Biochemist: The target is a GST N-terminal domain-containing protein from Pseudomonadota, possibly just one domain of it: MDRAAGRTAMKLYMHPASTTCRSVMQFIAEEKLDVEMVNVNIFTGEHYGDAYTRLNPNRLIPLLEDGDFRLTESASILRYLAEKTGSHAYPADPRARARVNERLD

The starting minibinder is: SSEILALIQAARAKARESLPENKDRIDEVFDFLEENAEAIEARRGSPRVQALASLLQQMAETSPGDLKQLAWLMHEIDQAAYQIKKALQQ

Here is the predicted structure of the unmutated complex.
């Protein structure tokens, strides 16, 4: 892996108090993924402001940014990160994968 | 009976009183909830509607001066309403 190639680390727009962000933040921490945590202050309404709304028109968190790719929905983000990083938390075995999807959906 | 509508209206009144800077989003979220109150009530047994009802109840019971708690609840209600909106469109 070539970290000197000028690649931008992925960003997760989040807040620790948000229920929907916790599973994604936990997965990132447990897997030690190189994702920048960008705080969105839900207590001051930052997520309702113009800047955040331009990034994510649904005005909700979490939002994953991977270069020019933006992805919402915590379950979708978890699946994307697991696939991109080859995580065993999202196994290739059809029965095991089905159980993970059952919990996420 | 429209018990969910009463919860929606009580929570809306609290949010409008305490979070006036967010009036436009509050109105957007709560307009959706009120317009769909019958469909939501019909699904009272679902985990999504139970979670929404719990959040609405908490907002209605929260002191209007507890702005941190009310802002958090507004965010959680907004997220819950989004999930219900998706479910109703299926």
């Amino acid at each position: 892996m070539d970290r000197a190639a000028g690649r931008t680390a992925m960003k997760l727009y989040m807040h620790p108090a948000s229920t929907t962000c916790r599973s994604v933040m936990q997965f990132i921490a447990e897997e030690k993924l190189d994702v920048e945590m960008v705080n969105v202050n839900i207590f001051t309404g930052e997520h309702y402001g113009d800047a955040y709304t331009r990034l994510n028109p649904n005005r909700l968190i979490p939002l994953l940014e991977d270069g020019d790719f933006r992805l919402t929905e915590s379950a979708s983000i978890l699946r994307y990160l697991a696939e991109k990083t080859g995580s065993h938390a999202y196994p290739a075995d059809p029965r095991a994968r089905a159980r993970v999807n059952e919990r996420l959906d | 009976s429209s018990e969910i509508l009463a919860l929606i209206q009580a929570a809306r009144a609290k949010a409008r009183e305490s979070l006036p800077e967010n009036k436009d989003r509050i109105d957007e979220v709560f307009d959706f909830l009120e317009e769909n109150a019958e469909a939501i009530e019909a699904r009272r047994g679902s985990p999504r509607v139970q979670a929404l009802a719990s959040l609405l109840q908490q907002m209605a019971e929260t002191s209007p001066g507890d702005l941190k708690q009310l802002a958090w609840l507004m965010h959680e209600i907004d997220q819950a309403a989004y999930q219900i909106k998706k479910a109703l469109q299926q």

Structural biologist: Every structure here is computed rather than measured, and every effect reflects how a prediction model rates the interface.

Biochemist: The first trial mutates binder arginine 25, in helix 2, to alanine. Arg25 rests against the target's Tyr48 and Arg59 and hydrogen-bonds to its Asn58 backbone. What's the mutation likely to do to binding?

Structural biologist: Likely diminish it greatly. Ala25 reaches only Tyr48. The lost packing and hydrogen bond apparently outweigh any relief from separating two positive charges. The starting design remains the template, meaning the best design so far, on which each trial builds.

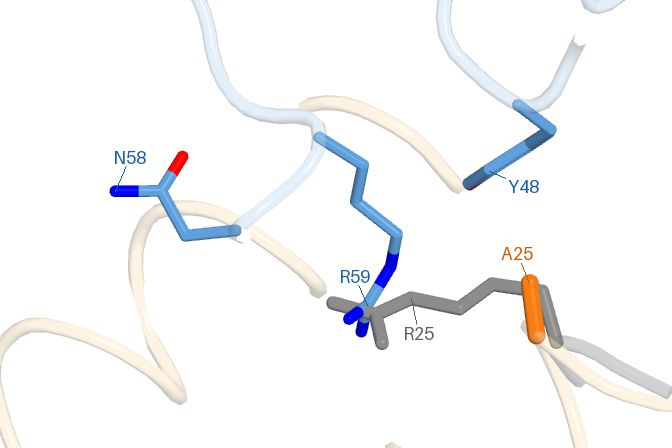
Arginine 25 to alanine beside target Tyr48, Asn58 and Arg59, with the old side chain gray, the new one orange and target residues blue. Dashes in these pictures mark polar contacts in a single prediction; some don't hold up in repeat predictions, and the text doesn't count them.

Biochemist: In binder helix 4, Glu76 hydrogen-bonds to target Thr19, while Gln79 bonds to Thr20 and the Ile61 backbone and touches Leu60. Would you expect glutamate 76 to tyrosine plus glutamine 79 to arginine to destabilise the complex?

Structural biologist: Yes, it is likely much destabilised. The model cannot place this binder reliably. Larger side chains may disrupt those hydrogen bonds, but this trial cannot apportion the blame.

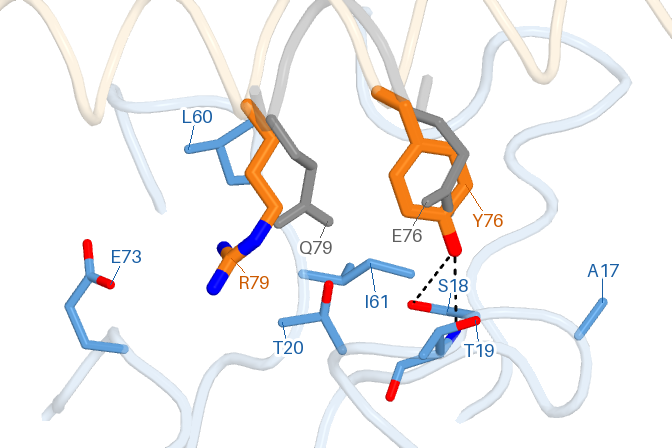
Glutamate 76 to tyrosine and glutamine 79 to arginine, near target Thr19, Thr20, Leu60 and Ile61.

Biochemist: Binder Ala71, also in helix 4, sits against target Phe43. How would you characterise the impact of alanine 71 to glycine on the bound state?

Structural biologist: The modelled bound state is destabilised. Gly71 only grazes target Ile42 and Phe43. The methyl group probably supplies useful hydrophobic contact, and glycine may also loosen the helix.

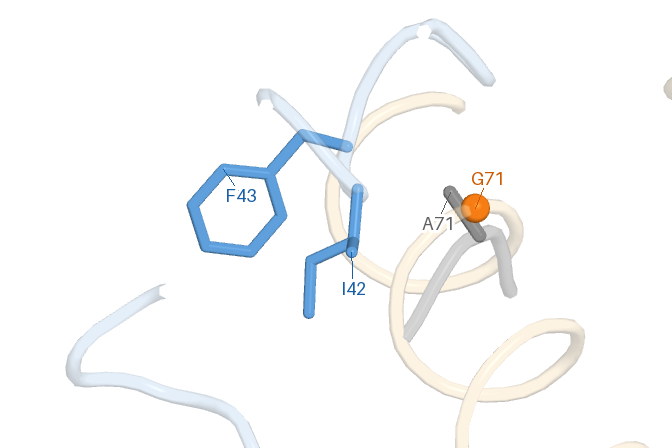
Alanine 71 to glycine, beside target Ile42 and Phe43.

Biochemist: Binder Glu76 bonds to both the backbone and side chain of target Thr19. Predict the effect of glutamate 76 to tyrosine alone on complex formation.

Structural biologist: Complex formation is predicted to be strongly disfavoured, with no dependable binding geometry. So this mutation is harmful even with Gln79 intact. A bulky phenol probably cannot reproduce the carboxylate's hold on Thr19.

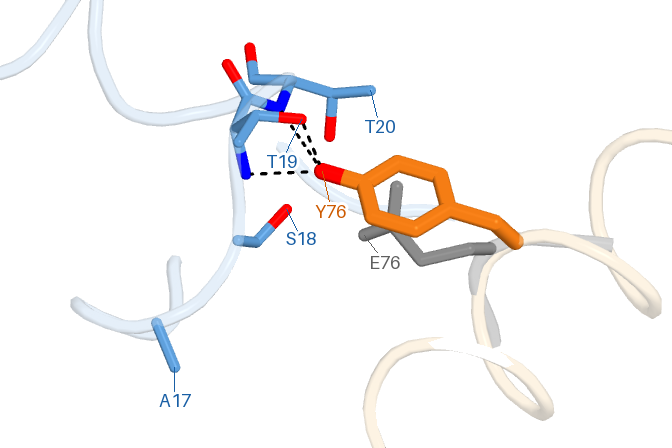
Glutamate 76 to tyrosine, with target Ala17, Ser18, Thr19 and Thr20.

Biochemist: Binder Arg25 meets target Tyr48, Asn58 and Arg59, and Glu76 holds target Thr19. Weaker or stronger: the binder with arginine 25 to valine and glutamate 76 to arginine?

Structural biologist: Much weaker, by prediction, and its position is uncertain. Valine is probably too short to replace arginine, while position 76 exchanges a hydrogen-bond acceptor for a donor. Either could contribute.

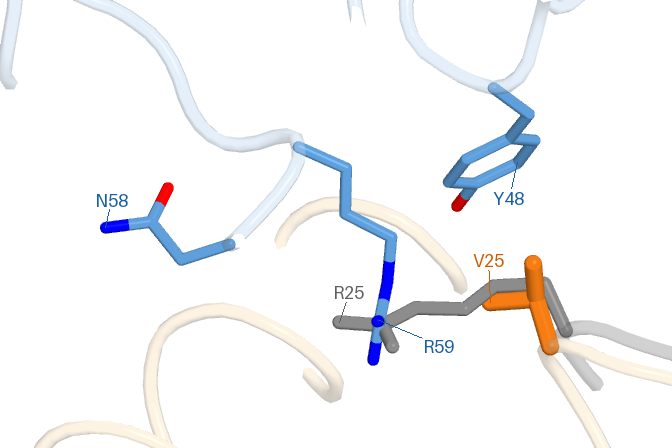
Arginine 25 to valine, near target Tyr48, Asn58 and Arg59.

Biochemist: Glutamate 76 to aspartate keeps the binder carboxylate that bonds to target Thr19. What's that likely to do to binding?

Structural biologist: Likely diminish it sharply, and no trustworthy arrangement emerges. Aspartate is one methylene shorter, which suggests that charge alone is insufficient and the carboxylate needs glutamate's reach.

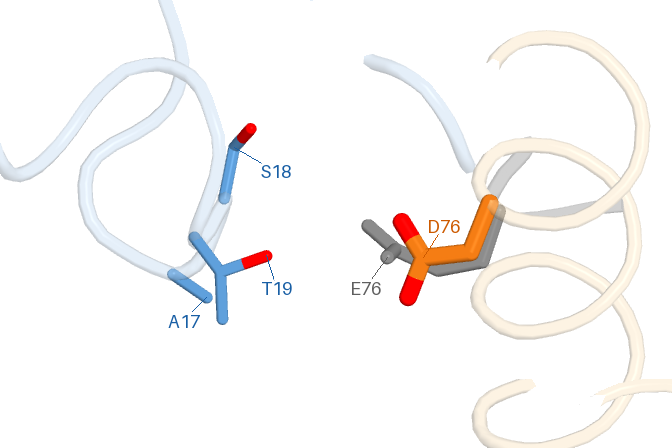
Glutamate 76 to aspartate, beside target Ala17, Ser18 and Thr19.

Biochemist: Binder Asp78, in helix 4, hydrogen-bonds to target Tyr48 and lies against it and Leu60. Would you expect aspartate 78 to alanine to destabilise the complex?

Structural biologist: Yes, likely by a lot. Ala78 merely brushes Leu60, and binder Arg25 also loses its packing against target Arg59. The aspartate may help organise this whole patch.

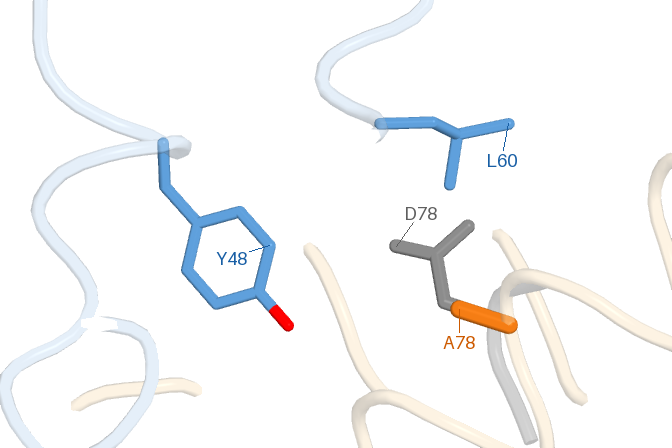
Aspartate 78 to alanine, with target Tyr48 and Leu60.

Biochemist: Arginine 25 to tyrosine puts a ring where the binder touches target Tyr48 and Arg59 and bonds to Asn58. How would you characterise its impact on the bound state?

Structural biologist: The bound state is predicted to be destabilised. Tyr25 keeps both packing partners and hydrogen-bonds to target His47 instead of Asn58. Binder Asp78 trades its Tyr48 hydrogen bond for a salt bridge with Arg59. The new interactions apparently do not repay the lost ones.

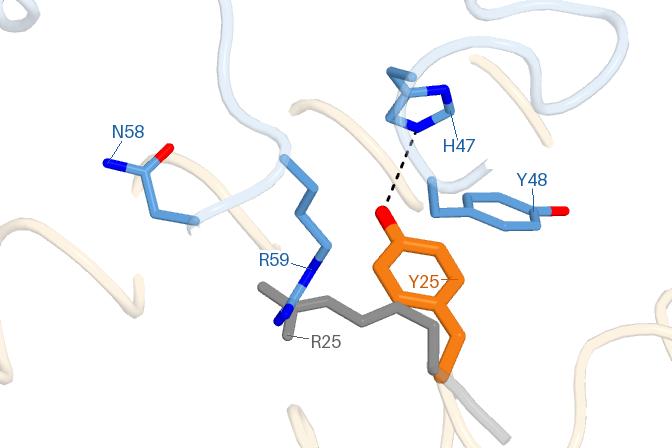
Arginine 25 to tyrosine, among target His47, Tyr48, Asn58 and Arg59.

Biochemist: Binder Trp72, in helix 4, touches target Ala17 and Phe43 and bonds to the Ala17 backbone, while Asp78 meets Tyr48 and Leu60. Predict how tryptophan 72 to tyrosine with aspartate 78 to proline affects complex formation.

Structural biologist: It is predicted to be heavily disfavoured, leaving the contacts unresolved. Proline could distort the helix and tyrosine could miss the backbone bond, but their effects are not separated here.

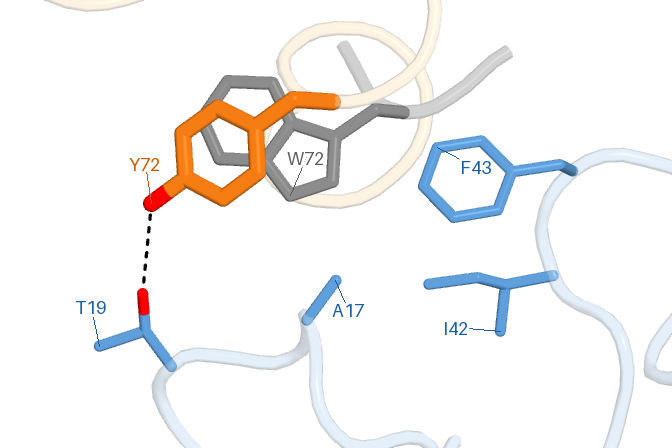
Tryptophan 72 to tyrosine, near target Ala17, Thr19, Ile42 and Phe43.

Biochemist: Arginine 25 to lysine preserves the binder's positive charge beside target Tyr48, Asn58 and Arg59. Weaker or stronger?

Structural biologist: Far weaker in the prediction. Lys25 still touches Tyr48 and Arg59 but lacks the Asn58 backbone bond. It seems to pay for sitting near a like charge without the compensation that arginine earns.

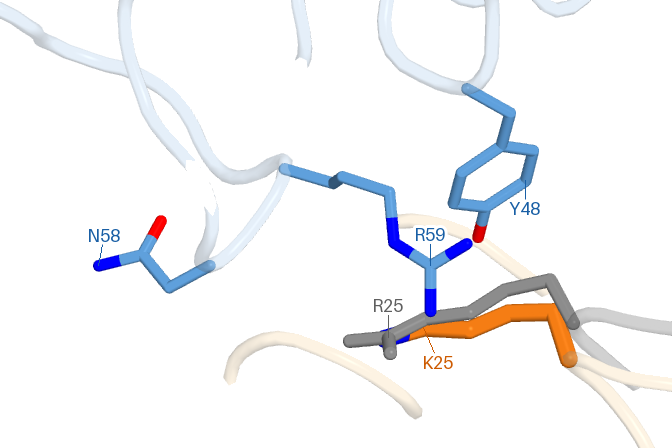
Arginine 25 to lysine, beside target Tyr48, Asn58 and Arg59.

Biochemist: At the patch that Arg25 contacts, binder Glu28 in helix 2 forms a salt bridge with target Arg59. What are arginine 25 to lysine and glutamate 28 to aspartate together likely to do to binding?

Structural biologist: Likely diminish it, though less than lysine alone. Lys25 touches only target Tyr48, Asp28 has no consistent partner, and binder Asp78 gives up its Tyr48 hydrogen bond to pair with Arg59. Reduced repulsion between Lys25 and Arg59 may soften the loss.

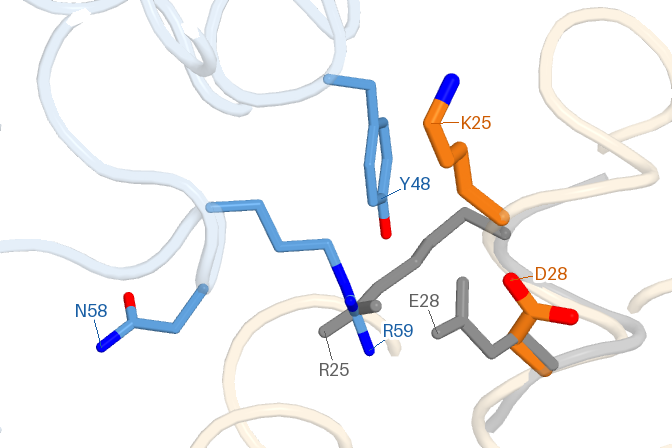
Arginine 25 to lysine and glutamate 28 to aspartate, with target Tyr48, Asn58 and Arg59.

Biochemist: Arginine 25 to methionine offers a long, neutral side chain where the binder meets target Tyr48, Asn58 and Arg59. Would you expect it to destabilise the complex?

Structural biologist: Yes, the complex is likely destabilised. Met25 lies against Tyr48 and Arg59 without bonding to Asn58. Binder Asp78 again pairs with Arg59, losing its Tyr48 hydrogen bond and its Leu60 contact. As with tyrosine, uncharged bulk appears to be only a partial substitute.

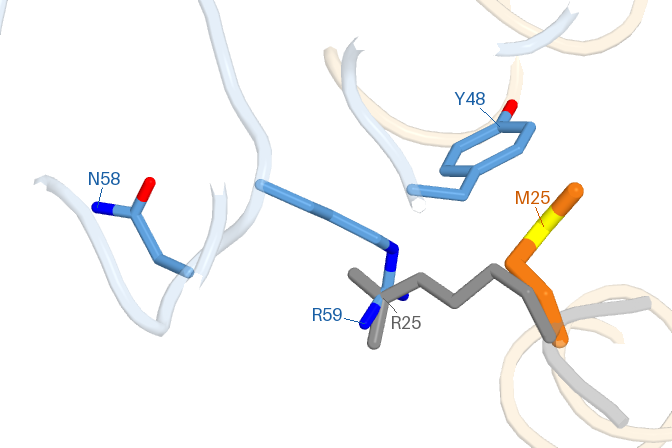
Arginine 25 to methionine, near target Tyr48, Asn58 and Arg59.

Biochemist: Arginine 25 to glycine removes the binder side chain facing target Tyr48, Asn58 and Arg59 altogether. How would you characterise the impact on the bound state?

Structural biologist: The computed bound state is severely destabilised, and the binder has no well-defined placement. Beyond forfeiting those contacts, glycine may make helix 2 less stable.

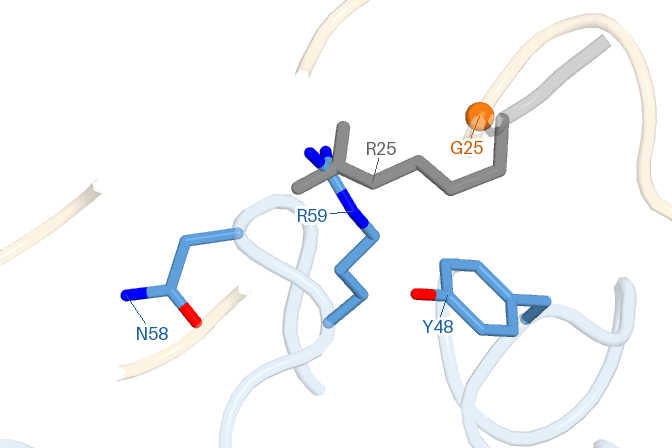
Arginine 25 to glycine, with target Tyr48, Asn58 and Arg59.

Biochemist: Binder Asn22, in a loop, touches target Tyr48. Binder His75, in helix 4, hydrogen-bonds to Ser18 and nestles against Ile42 and Ile61. Predict the effect of asparagine 22 to aspartate plus histidine 75 to phenylalanine on complex formation.

Structural biologist: It is predicted to be strongly disfavoured, with a geometry too uncertain to read. Phenylalanine cannot make histidine's bond to Ser18, a plausible cause, although the new charge at position 22 may also matter.

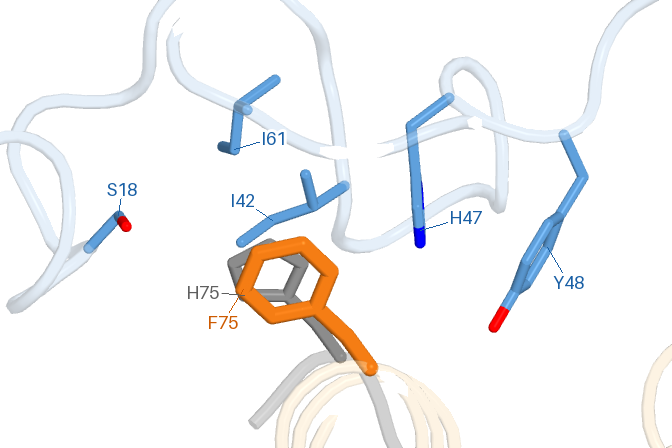
Histidine 75 to phenylalanine, near target Ser18, Ile42 and Ile61.

Biochemist: Binder Glu28 pairs with target Arg59, and Ala71 rests on target Phe43. Weaker or stronger: the binder with glutamate 28 to asparagine and alanine 71 to glutamine?

Structural biologist: Much weaker is the expectation, and the model settles on no clear orientation. Asparagine cannot form the salt bridge, and glutamine may crowd Phe43. Neither mutation is tested alone.

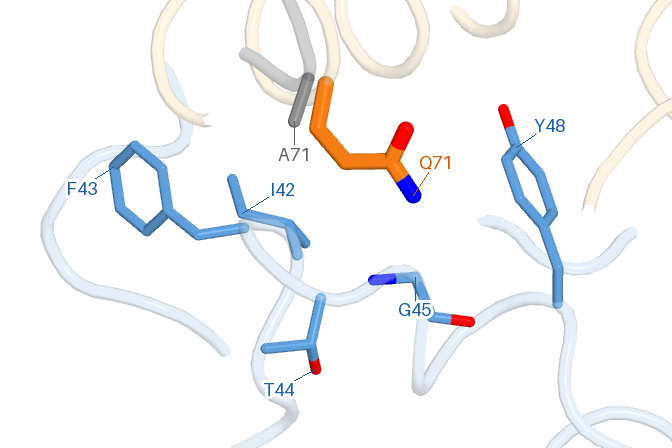
Alanine 71 to glutamine, beside target Ile42, Phe43, Thr44 and Gly45.

Biochemist: Binder Tyr82, in helix 4, touches target Leu60 and hydrogen-bonds to Glu73, while Asp78 engages Tyr48 and Leu60. What are aspartate 78 to valine and tyrosine 82 to leucine likely to do to binding?

Structural biologist: Likely diminish it greatly, with no reliable contacts to inspect. Both replacements are hydrophobic, which might suit Leu60, but neither side chain can hydrogen-bond. That combined loss probably dominates.

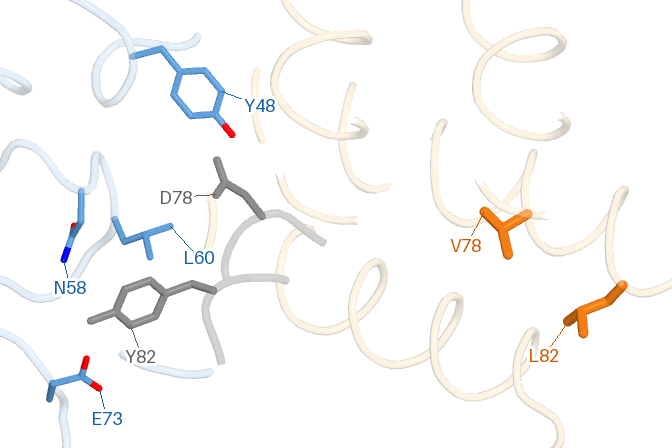
Aspartate 78 to valine and tyrosine 82 to leucine, laid onto the template's pose beside target Tyr48, Asn58, Leu60 and Glu73.

Biochemist: Binder Asn22 touches target Tyr48, and Lys68 in helix 4 leans on target Phe43. Would you expect asparagine 22 to phenylalanine with lysine 68 to glutamate to destabilise the complex?

Structural biologist: No, the complex is likely stabilised, and this becomes the template. Phe22 spreads across target Thr44, Gly45 and Tyr48, while Glu68 still meets Phe43. The ring plausibly buries more surface, but the charge reversal may contribute too.

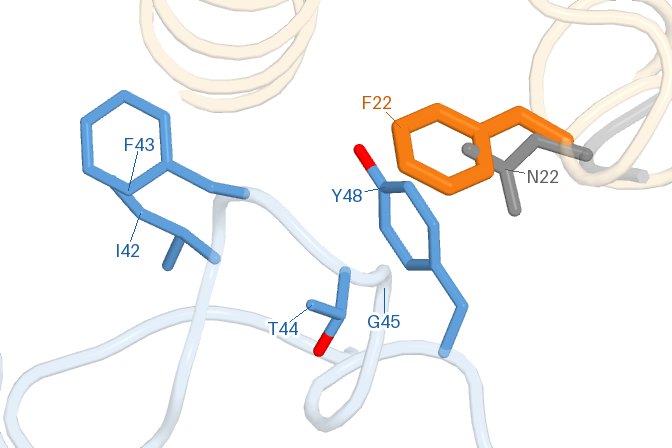
Asparagine 22 to phenylalanine, near target Thr44, Gly45 and Tyr48.

Biochemist: In this template, Phe22 covers target Thr44, Gly45 and Tyr48, and Glu68 touches Phe43. How would you characterise the impact of phenylalanine 22 to leucine with glutamate 68 to lysine?

Structural biologist: The modelled bound state is destabilised, so the template stays. Leu22 reaches only Tyr48, and Lys68 keeps the Phe43 contact. The smaller footprint, the restored positive charge or both could be responsible.

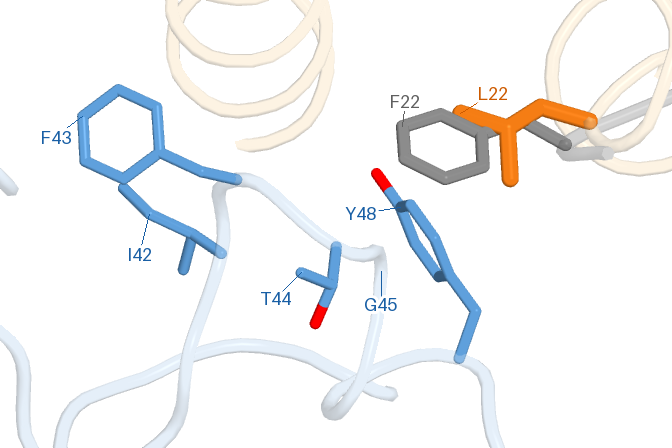
Phenylalanine 22 to leucine, with target Thr44, Gly45 and Tyr48.

Biochemist: Glutamate 68 to aspartate shortens the binder side chain lying against target Phe43. Weaker or stronger?

Structural biologist: Stronger, according to the prediction, and the mutation is kept. Asp68 touches Phe43 just as glutamate does, so the contacts do not explain the gain.

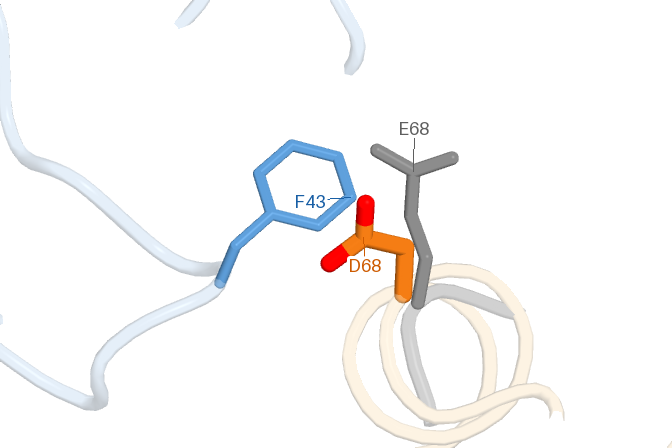
Glutamate 68 to aspartate, beside target Phe43.

Biochemist: Which design comes out best overall?

Structural biologist: The one with asparagine 22 to phenylalanine and lysine 68 to aspartate relative to the start. Its interface is confidently modelled, and it is predicted to bind far better than the starting design: SSEILALIQAARAKARESLPEFKDRIDEVFDFLEENAEAIEARRGSPRVQALASLLQQMAETSPGDLDQLAWLMHEIDQAAYQIKKALQQ

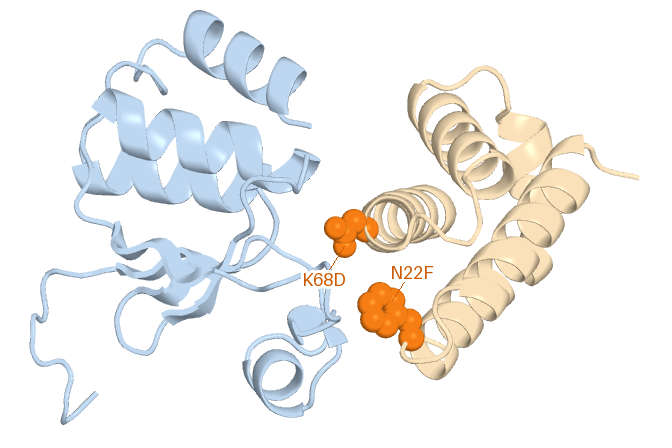
The whole final complex, with the target pale blue, the binder pale orange and the changed side chains, Phe22 and Asp68, as orange spheres.

Biochemist: What does this target want from a binder?

Structural biologist: The predictions favour precise polar contacts along binder helix 4. Glu76 to target Thr19 and Asp78 to target Tyr48 have the clearest support from single mutations. Binder Trp72, His75, Gln79 and Tyr82 combine packing with hydrogen bonds to target Ala17, Ser18, Thr20 and Glu73 respectively, though they are mutated only in pairs. Binder Gln83 and Lys86 also engage Glu73 but are untested.

On helix 2, the predictions favour Arg25, the only residue tried there that is seen bonding to the target's Asn58 backbone, alongside Glu28 paired with target Arg59. Against target Phe43, they prefer alanine to glycine at binder position 71 and aspartate to glutamate at 68. Together with that acidic residue, they favour phenylalanine at 22, covering target Thr44, Gly45 and Tyr48.

They argue against glycine in the contacting helices, hydrophobic replacements for hydrogen-bonding side chains, and assuming that equal charge means an equal fit: lysine at 25 and aspartate at 76 both carry large predicted costs.